# Side-chain swaps in an antibody Fv against a Eubacteriales DNA-binding protein

The target is a DNA-binding protein from Eubacteriales: MAAKAKINTARDLFYFSDDIMRITGFSQSKSYKIIKQMNKELEAQGKLTFEGRVSKRYFNERLGLDVDTRQKSRA

Starting Fv, numbered sequentially along each chain: VH: QVQLQQSAAELARPGASVKMSCKASGYTFTTYLMHWIKQRPGQGLEWIGYIDAFFDDVEYNQKFRDKTTLTADKSSSTAYMQLSSLTSEDSAVYYCARQLNLRSPLDYWGQGTLVTVSA VL: QAVVTQESALTTSPGETVTLTCRSSTGAITDDSAPNWVQEKPDHLFTGLIGGTNKRAPGVPARFSGSLIGDKAALTITGAQTEDEAIYFCALLLRGSFVFGGGTKLTVL

Co-folded model of the target and the binder:
Amino acid sequence: MAAKAKINTARDLFYFSDDIMRITGFSQSKSYKIIKQMNKELEAQGKLTFEGRVSKRYFNERLGLDVDTRQKSRA
Amino acid sequence: QVQLQQSAAELARPGASVKMSCKASGYTFTTYLMHWIKQRPGQGLEWIGYIDAFFDDVEYNQKFRDKTTLTADKSSSTAYMQLSSLTSEDSAVYYCARQLNLRSPLDYWGQGTLVTVSA
Amino acid sequence: QAVVTQESALTTSPGETVTLTCRSSTGAITDDSAPNWVQEKPDHLFTGLIGGTNKRAPGVPARFSGSLIGDKAALTITGAQTEDEAIYFCALLLRGSFVFGGGTKLTVL
């Protein structure tokens, strides 16, 4: 198994299901459904997507969230 | 600008059903969950459930699962709640309230729909 | 099953800081419980103030803040105003369901 350029480099740009659960309070199942739906929308725009995670910018814009993408550093 | 307009008061007999509405305006209807909350006279609030109109899924408080049906019509931006097999315990004011997600405020509420069940 | 408990009544004065609390019978309240605070004014006028512990709804005055204090959720009004006289409900997300407390009647004299 050859590891691609690492998800850590992209982590600041993507939410994973656990992130969406934490932000929204939704179940893991619903969080995956949200990721899949948003990536389907991005792919229809010709954008590159990755399974199991979604662009933070797109997620925040799509749901009308005014969420600081640095929220992990919560004061 | 955001407004949740609920349907008029209902007077019903035991055993009947009623269906009330909550018409949303001033925002994108499918972006928010729509909750329903019950308040009996002199009582606190009871959460009934919510509908997510984007995914067409519903979550119910188990107490209300056999009593209530939540639906939505995206084209009219309207959420509905049907109460079945009415009893005097169903006499209350019922509110709709929106929420972006479960970790957000229930920021806007409708004015309430009074349901009175009497023999 | 789960019971959410609030003070039944509190009295404060204009300009004072007052803290309302919310407790769960199932244990300590954490951010996972997504505490929500709702204000009821006369004639069933409901307004959401806080969700997700501390996220203020748009248009809610900055004097309202939410937090966790010990095992409880808290709503603090810093510099209470006479128009803040109302009933305040908390709601907690417990096992996938919201459970409302009994409400706190706040009197501002």

All structures and binding outcomes here are computed predictions, not measurements.

## VH D57Y

VH Asp57, in CDR-H2, forms salt bridges with target Lys30 and Lys33. Put simply, D57Y is predicted to make the Fv stick far less tightly. The mutant has no reliable pose, but tyrosine cannot offset the lysines' charge, which probably explains the loss. The starting design remains the baseline, the best design so far, on which each mutant is built.

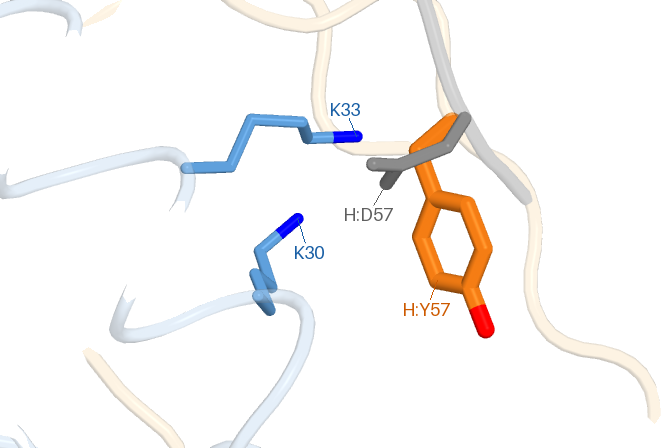
VH D57Y overlaid on the baseline pose, with the old side chain gray, the new one orange, and target Lys30 and Lys33 blue. These views use one predicted model apiece and draw its polar contacts as dashes; some don't hold up in repeat predictions, and the text doesn't count them.

## VH L102N

VH Leu102, in CDR-H3, shares a backbone hydrogen bond with target Thr24 and rests against Gly25 and Phe26. With L102N, binding is expected to decrease relative to the baseline. Asparagine keeps these contacts and adds a hydrogen bond to the Gly25 backbone, which may not repay the cost of burying a polar amide beside Phe26.

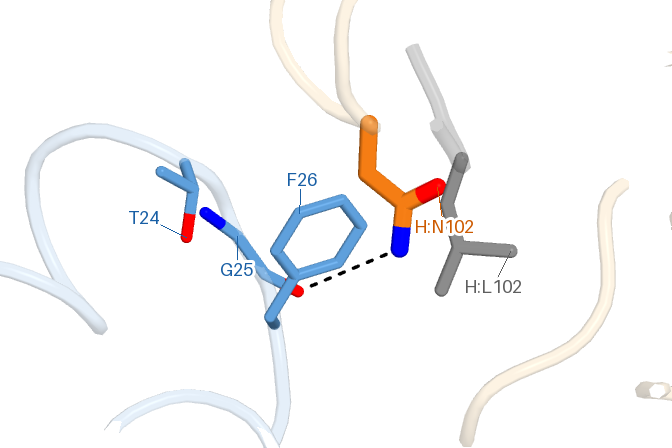
VH L102N with target Thr24, Gly25 and Phe26.

## VH F55E and R103D

VH Phe55, in CDR-H2, lies against target Lys33, Ile34 and Gln37. VH Arg103, in CDR-H3, hydrogen-bonds to the backbones of target Arg22 and Thr24 and touches Gly25. Introduced into the baseline, F55E and R103D produce a large predicted loss in binding. No dependable pose emerges, and either new carboxylate could be responsible.

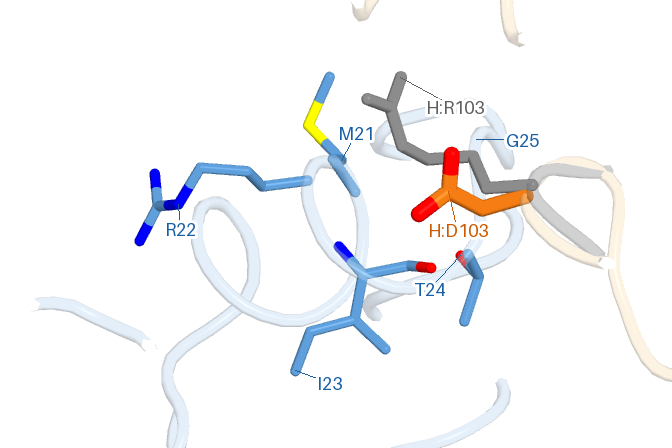
VH R103D overlaid on the baseline pose, with target Met21 through Gly25.

## VH R103K

VH Arg103, which contacts target Arg22, Thr24 and Gly25, now changes alone. R103K pushes predicted binding sharply upward, and this mutant becomes the baseline. Lysine preserves the hydrogen bonds and adds packing against Arg22, while VH Leu100 loosens from target Leu65. The slimmer cation may fit this helix end better than a broad guanidinium group.

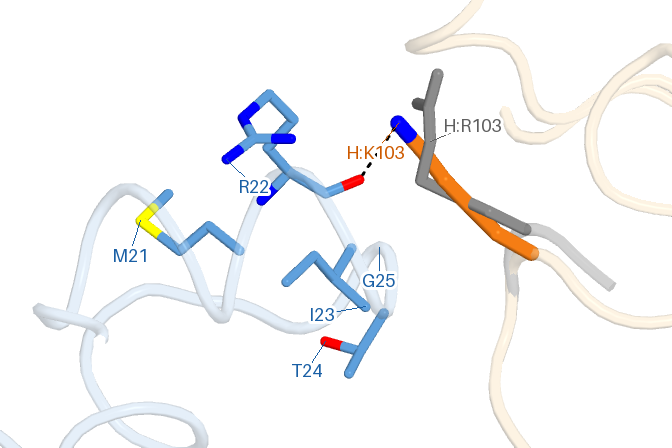
VH R103K with target Met21 through Gly25.

## VH T31D

VH Thr31, in CDR-H1, has no lasting contact with the target. With T31D on the binder, modelled binding is far down against the baseline. The mutant cannot be placed reliably, so contacts do not explain the drop.

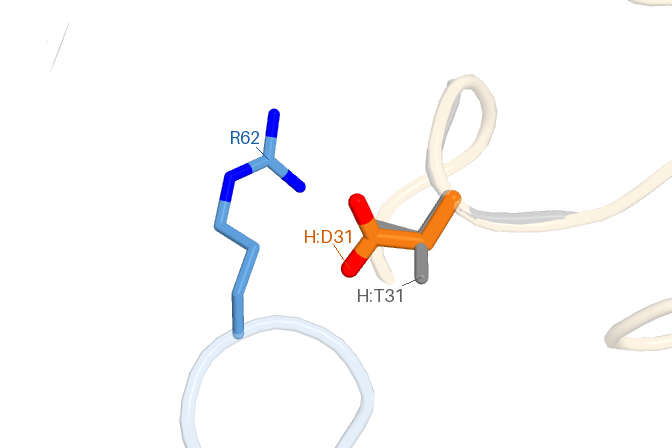
VH T31D overlaid on the baseline pose, with target Arg62.

## VH D57E and N101D

VH Asp57 pairs with target Lys30 and Lys33, while VH Asn101, in CDR-H3, touches target Thr24 and Phe26. When D57E and N101D enter the baseline, predicted binding declines steeply. Glu57 retains only the Lys33 salt bridge, and Asp101 touches target Ser27 instead of its former partners. The longer acid may fit poorly between the lysines, or a charge may be unwelcome beside Phe26.

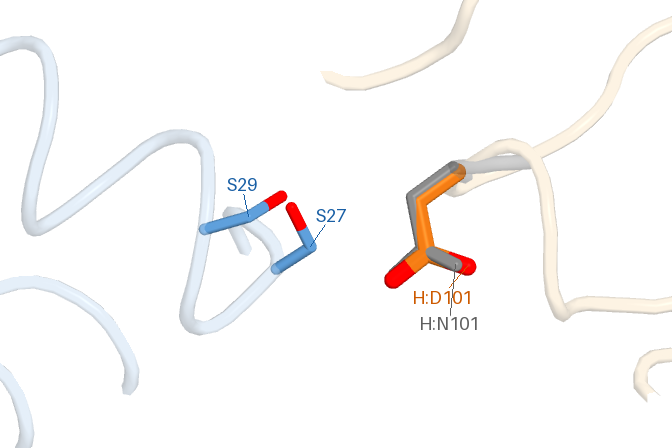
VH N101D with target Ser27 and Ser29, the baseline binder overlaid on the mutant's pose.

## VH F55Y and VL L93F

VH Phe55 covers target Lys33, Ile34 and Gln37, and VL Leu93, in CDR-L3, grazes target Gly25. Together, F55Y and L93F are predicted to make the Fv hold the target much less tightly. The pose is uncertain. Both swaps add bulk, so crowding at either site is possible.

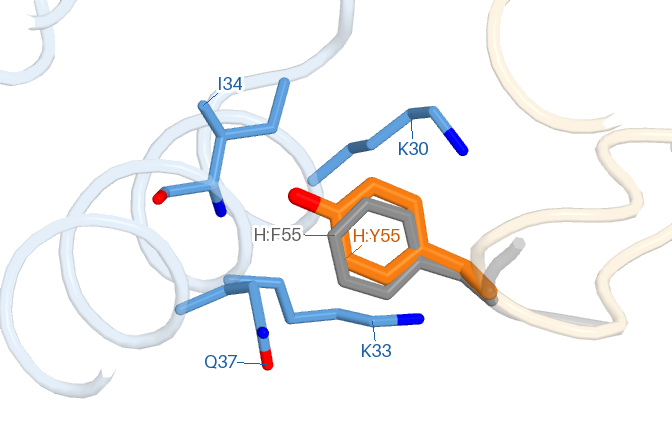
VH F55Y overlaid on the baseline pose, with target Lys30, Lys33, Ile34 and Gln37.

## VH L102I

VH Leu102 lies along target Thr24, Gly25 and Phe26. Once L102I is made, binding is expected to fall below the baseline. Isoleucine makes the same contacts, so they do not account for the result. Taken with L102N, it suggests that leucine's shape matters as well as its hydrophobicity.

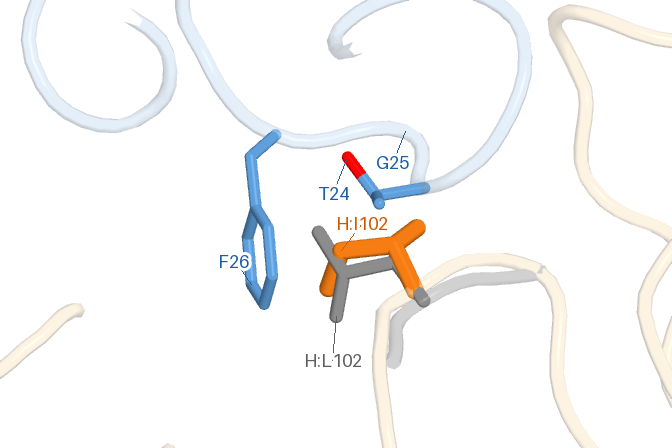
VH L102I with target Thr24, Gly25 and Phe26.

## VH L100M

VH Leu100, in CDR-H3, only brushes target Leu63 and Leu65. Placed in the baseline, L100M produces essentially no net change in predicted binding and is not kept. Methionine settles against Leu63, but the cost of ordering its flexible side chain may cancel any benefit.

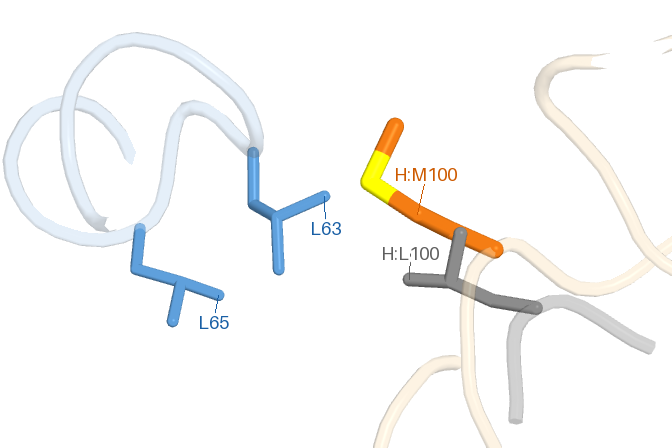
VH L100M with target Leu63 and Leu65.

## VH L33P and F55T

VH Leu33, in CDR-H1, leans on target Phe26, and VH Phe55 on target Lys33, Ile34 and Gln37. L33P with F55T pushes computed binding far downward. The mutant has no well-defined pose. Both swaps remove nonpolar surface, and proline may also distort the loop.

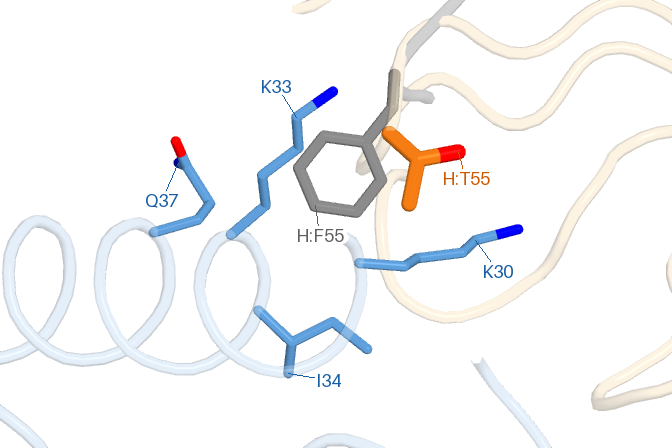
VH F55T with target Lys30, Lys33, Ile34 and Gln37.

## VH D57K and K103R

VH Asp57 bridges target Lys30 and Lys33, and VH Lys103 contacts target Arg22, Thr24 and Gly25. With D57K and K103R on the binder, predicted binding is far below the baseline. No trustworthy pose results. Lys57 probably repels the target lysines, and K103R undoes an earlier gain, so both may contribute.

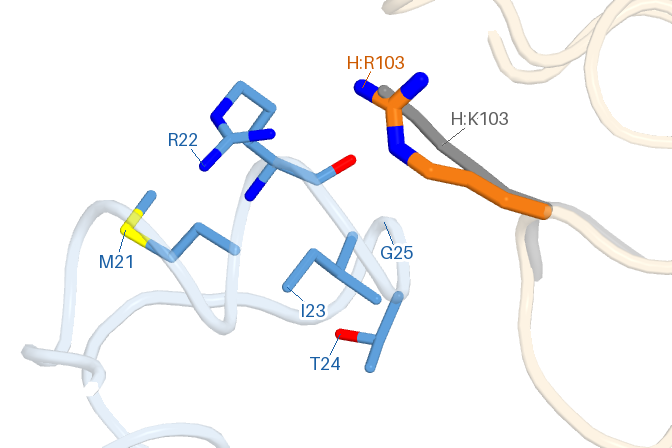
VH K103R overlaid on the baseline pose, with target Met21 through Gly25.

## VH T31D and F54K

VH Thr31 lacks a steady target partner, while VH Phe54, in CDR-H2, touches target Gln37. When T31D and F54K are introduced together, predicted binding improves, and both join the baseline. Asp31 forms a salt bridge with target Arg62, and VH Leu100 gains contact with target Leu63. Lys54 sits near Arg62 despite their like charges.

Because T31D alone is strongly unfavorable in the predictions, its effect appears to depend on position 54. Lys54 may balance the added acid or give it access to Arg62, but F54K is not tested alone.

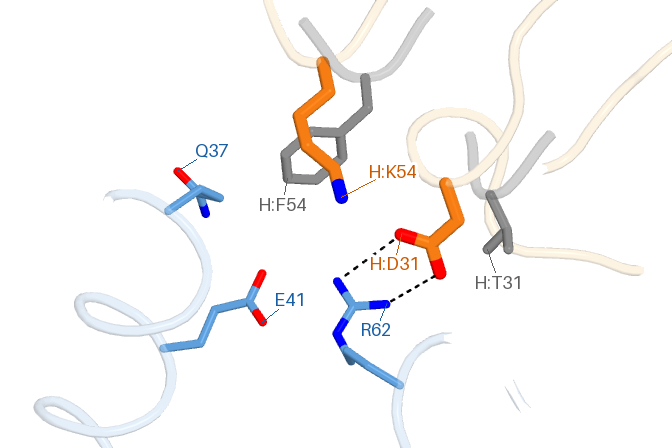
VH F54K and T31D with target Gln37, Glu41 and Arg62.

## VH D57I and N101L

VH Asp57 engages target Lys30 and Lys33, and VH Asn101 meets target Thr24 and Phe26. D57I with N101L is predicted to make the Fv stick far more weakly. The pose shifts, with Ile57 merely touching Lys30 and Leu101 adding target Leu65 to its contacts. The lost salt bridges probably outweigh the extra packing.

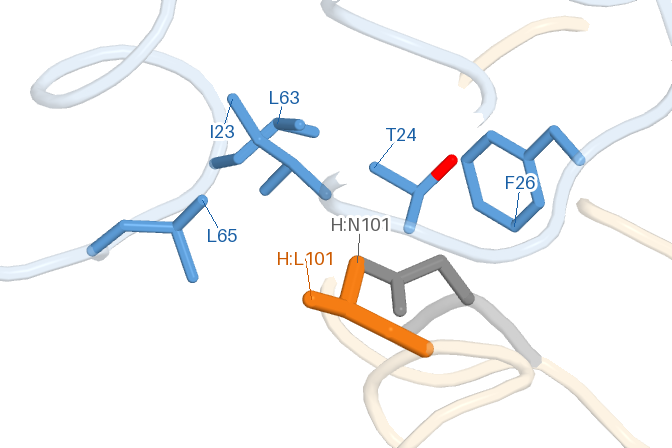
VH N101L with target Ile23, Thr24, Phe26, Leu63 and Leu65.

## VH Y50F and F55E

VH Tyr50, in CDR-H2, skims target Phe26, while VH Phe55 rests on target Lys33, Ile34 and Gln37. With Y50F and F55E, binding is expected to decrease greatly relative to the baseline. The pose is unresolved, as in every mutant that alters Phe55. This hints that the phenyl ring matters, although no mutant isolates it.

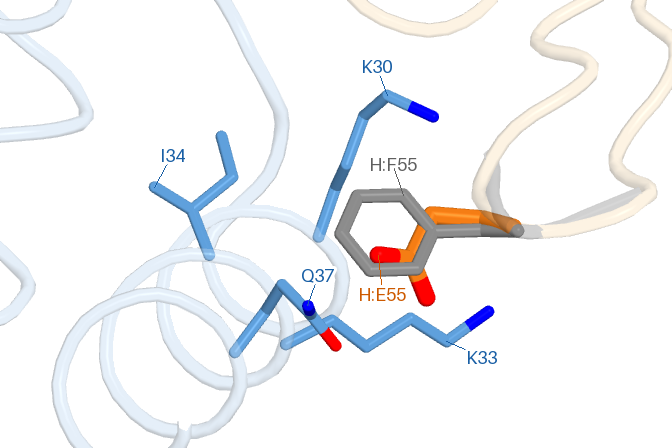
VH F55E overlaid on the baseline pose, with target Lys30, Lys33, Ile34 and Gln37.

## VH V58I and N101F

VH Val58, in CDR-H2, makes no persistent target contact, and VH Asn101 touches target Thr24 and Phe26. Introduced into the baseline, V58I and N101F produce a predicted gain in binding, and both are carried forward. Phe101 keeps the old partners and reaches target Leu63 and Leu65, while Ile58 still has none. VH Asp52 loses packing against target Lys30 but keeps their salt bridge. An aromatic ring filling a hydrophobic patch is a plausible cause, though an indirect effect of Ile58 cannot be excluded.

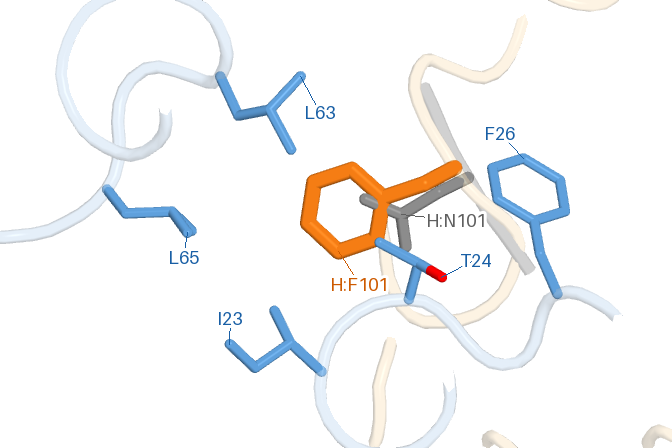
VH N101F with target Ile23, Thr24, Phe26, Leu63 and Leu65.

## VH L33P and K54T

VH Leu33 presses on target Phe26, and VH Lys54 lies near target Arg62. L33P with K54T pushes predicted binding downward, so neither is kept. Pro33 scarcely reaches Phe26, Thr54 grazes target Gln37, and VH Asp52 regains packing against target Lys30. Weaker cover of Phe26 may outweigh any relief of repulsion, or VH Asp31 may need the lysine.

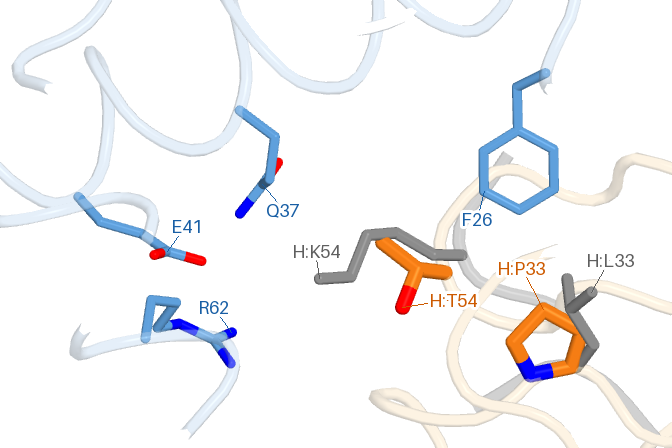
VH K54T and L33P with target Phe26, Gln37, Glu41 and Arg62.

## Final design and target preferences

The best design carries VH T31D, F54K, V58I, N101F and R103K. It is predicted to bind far better than the starting Fv, through a confidently modelled interface.

Final Fv: VH: QVQLQQSAAELARPGASVKMSCKASGYTFTDYLMHWIKQRPGQGLEWIGYIDAKFDDIEYNQKFRDKTTLTADKSSSTAYMQLSSLTSEDSAVYYCARQLFLKSPLDYWGQGTLVTVSA VL: QAVVTQESALTTSPGETVTLTCRSSTGAITDDSAPNWVQEKPDHLFTGLIGGTNKRAPGVPARFSGSLIGDKAALTITGAQTEDEAIYFCALLLRGSFVFGGGTKLTVL

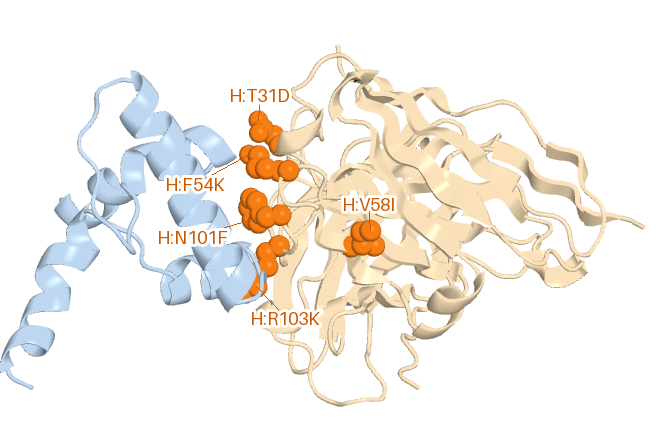
The final complex, with the target pale blue, the binder pale orange and the changed side chains as orange spheres.

The predictions favor nonpolar cover for target Phe26, Leu63 and Leu65, supplied by VH Leu33, Phe101 and Leu102, with leucine or methionine at VH position 100. VH Leu102 and Lys103 bond to the backbone of target Thr24, and lysine is strongly preferred to arginine at 103.

Along the neighboring target helix, they favor short acids, VH Asp52 facing Lys30 and VH Asp57 facing Lys30 and Lys33, with VH Phe55 over Lys33, Ile34 and Gln37. VH Asp31 opposite target Arg62 is favored only alongside VH Lys54.

The predictions argue against replacing VH Asp57 or putting asparagine or isoleucine at VH position 102. Less certainly, because these swaps occur only in pairs, they also disfavor replacing VH Phe55 or introducing VH Pro33, VH Asp101 or VL Phe93.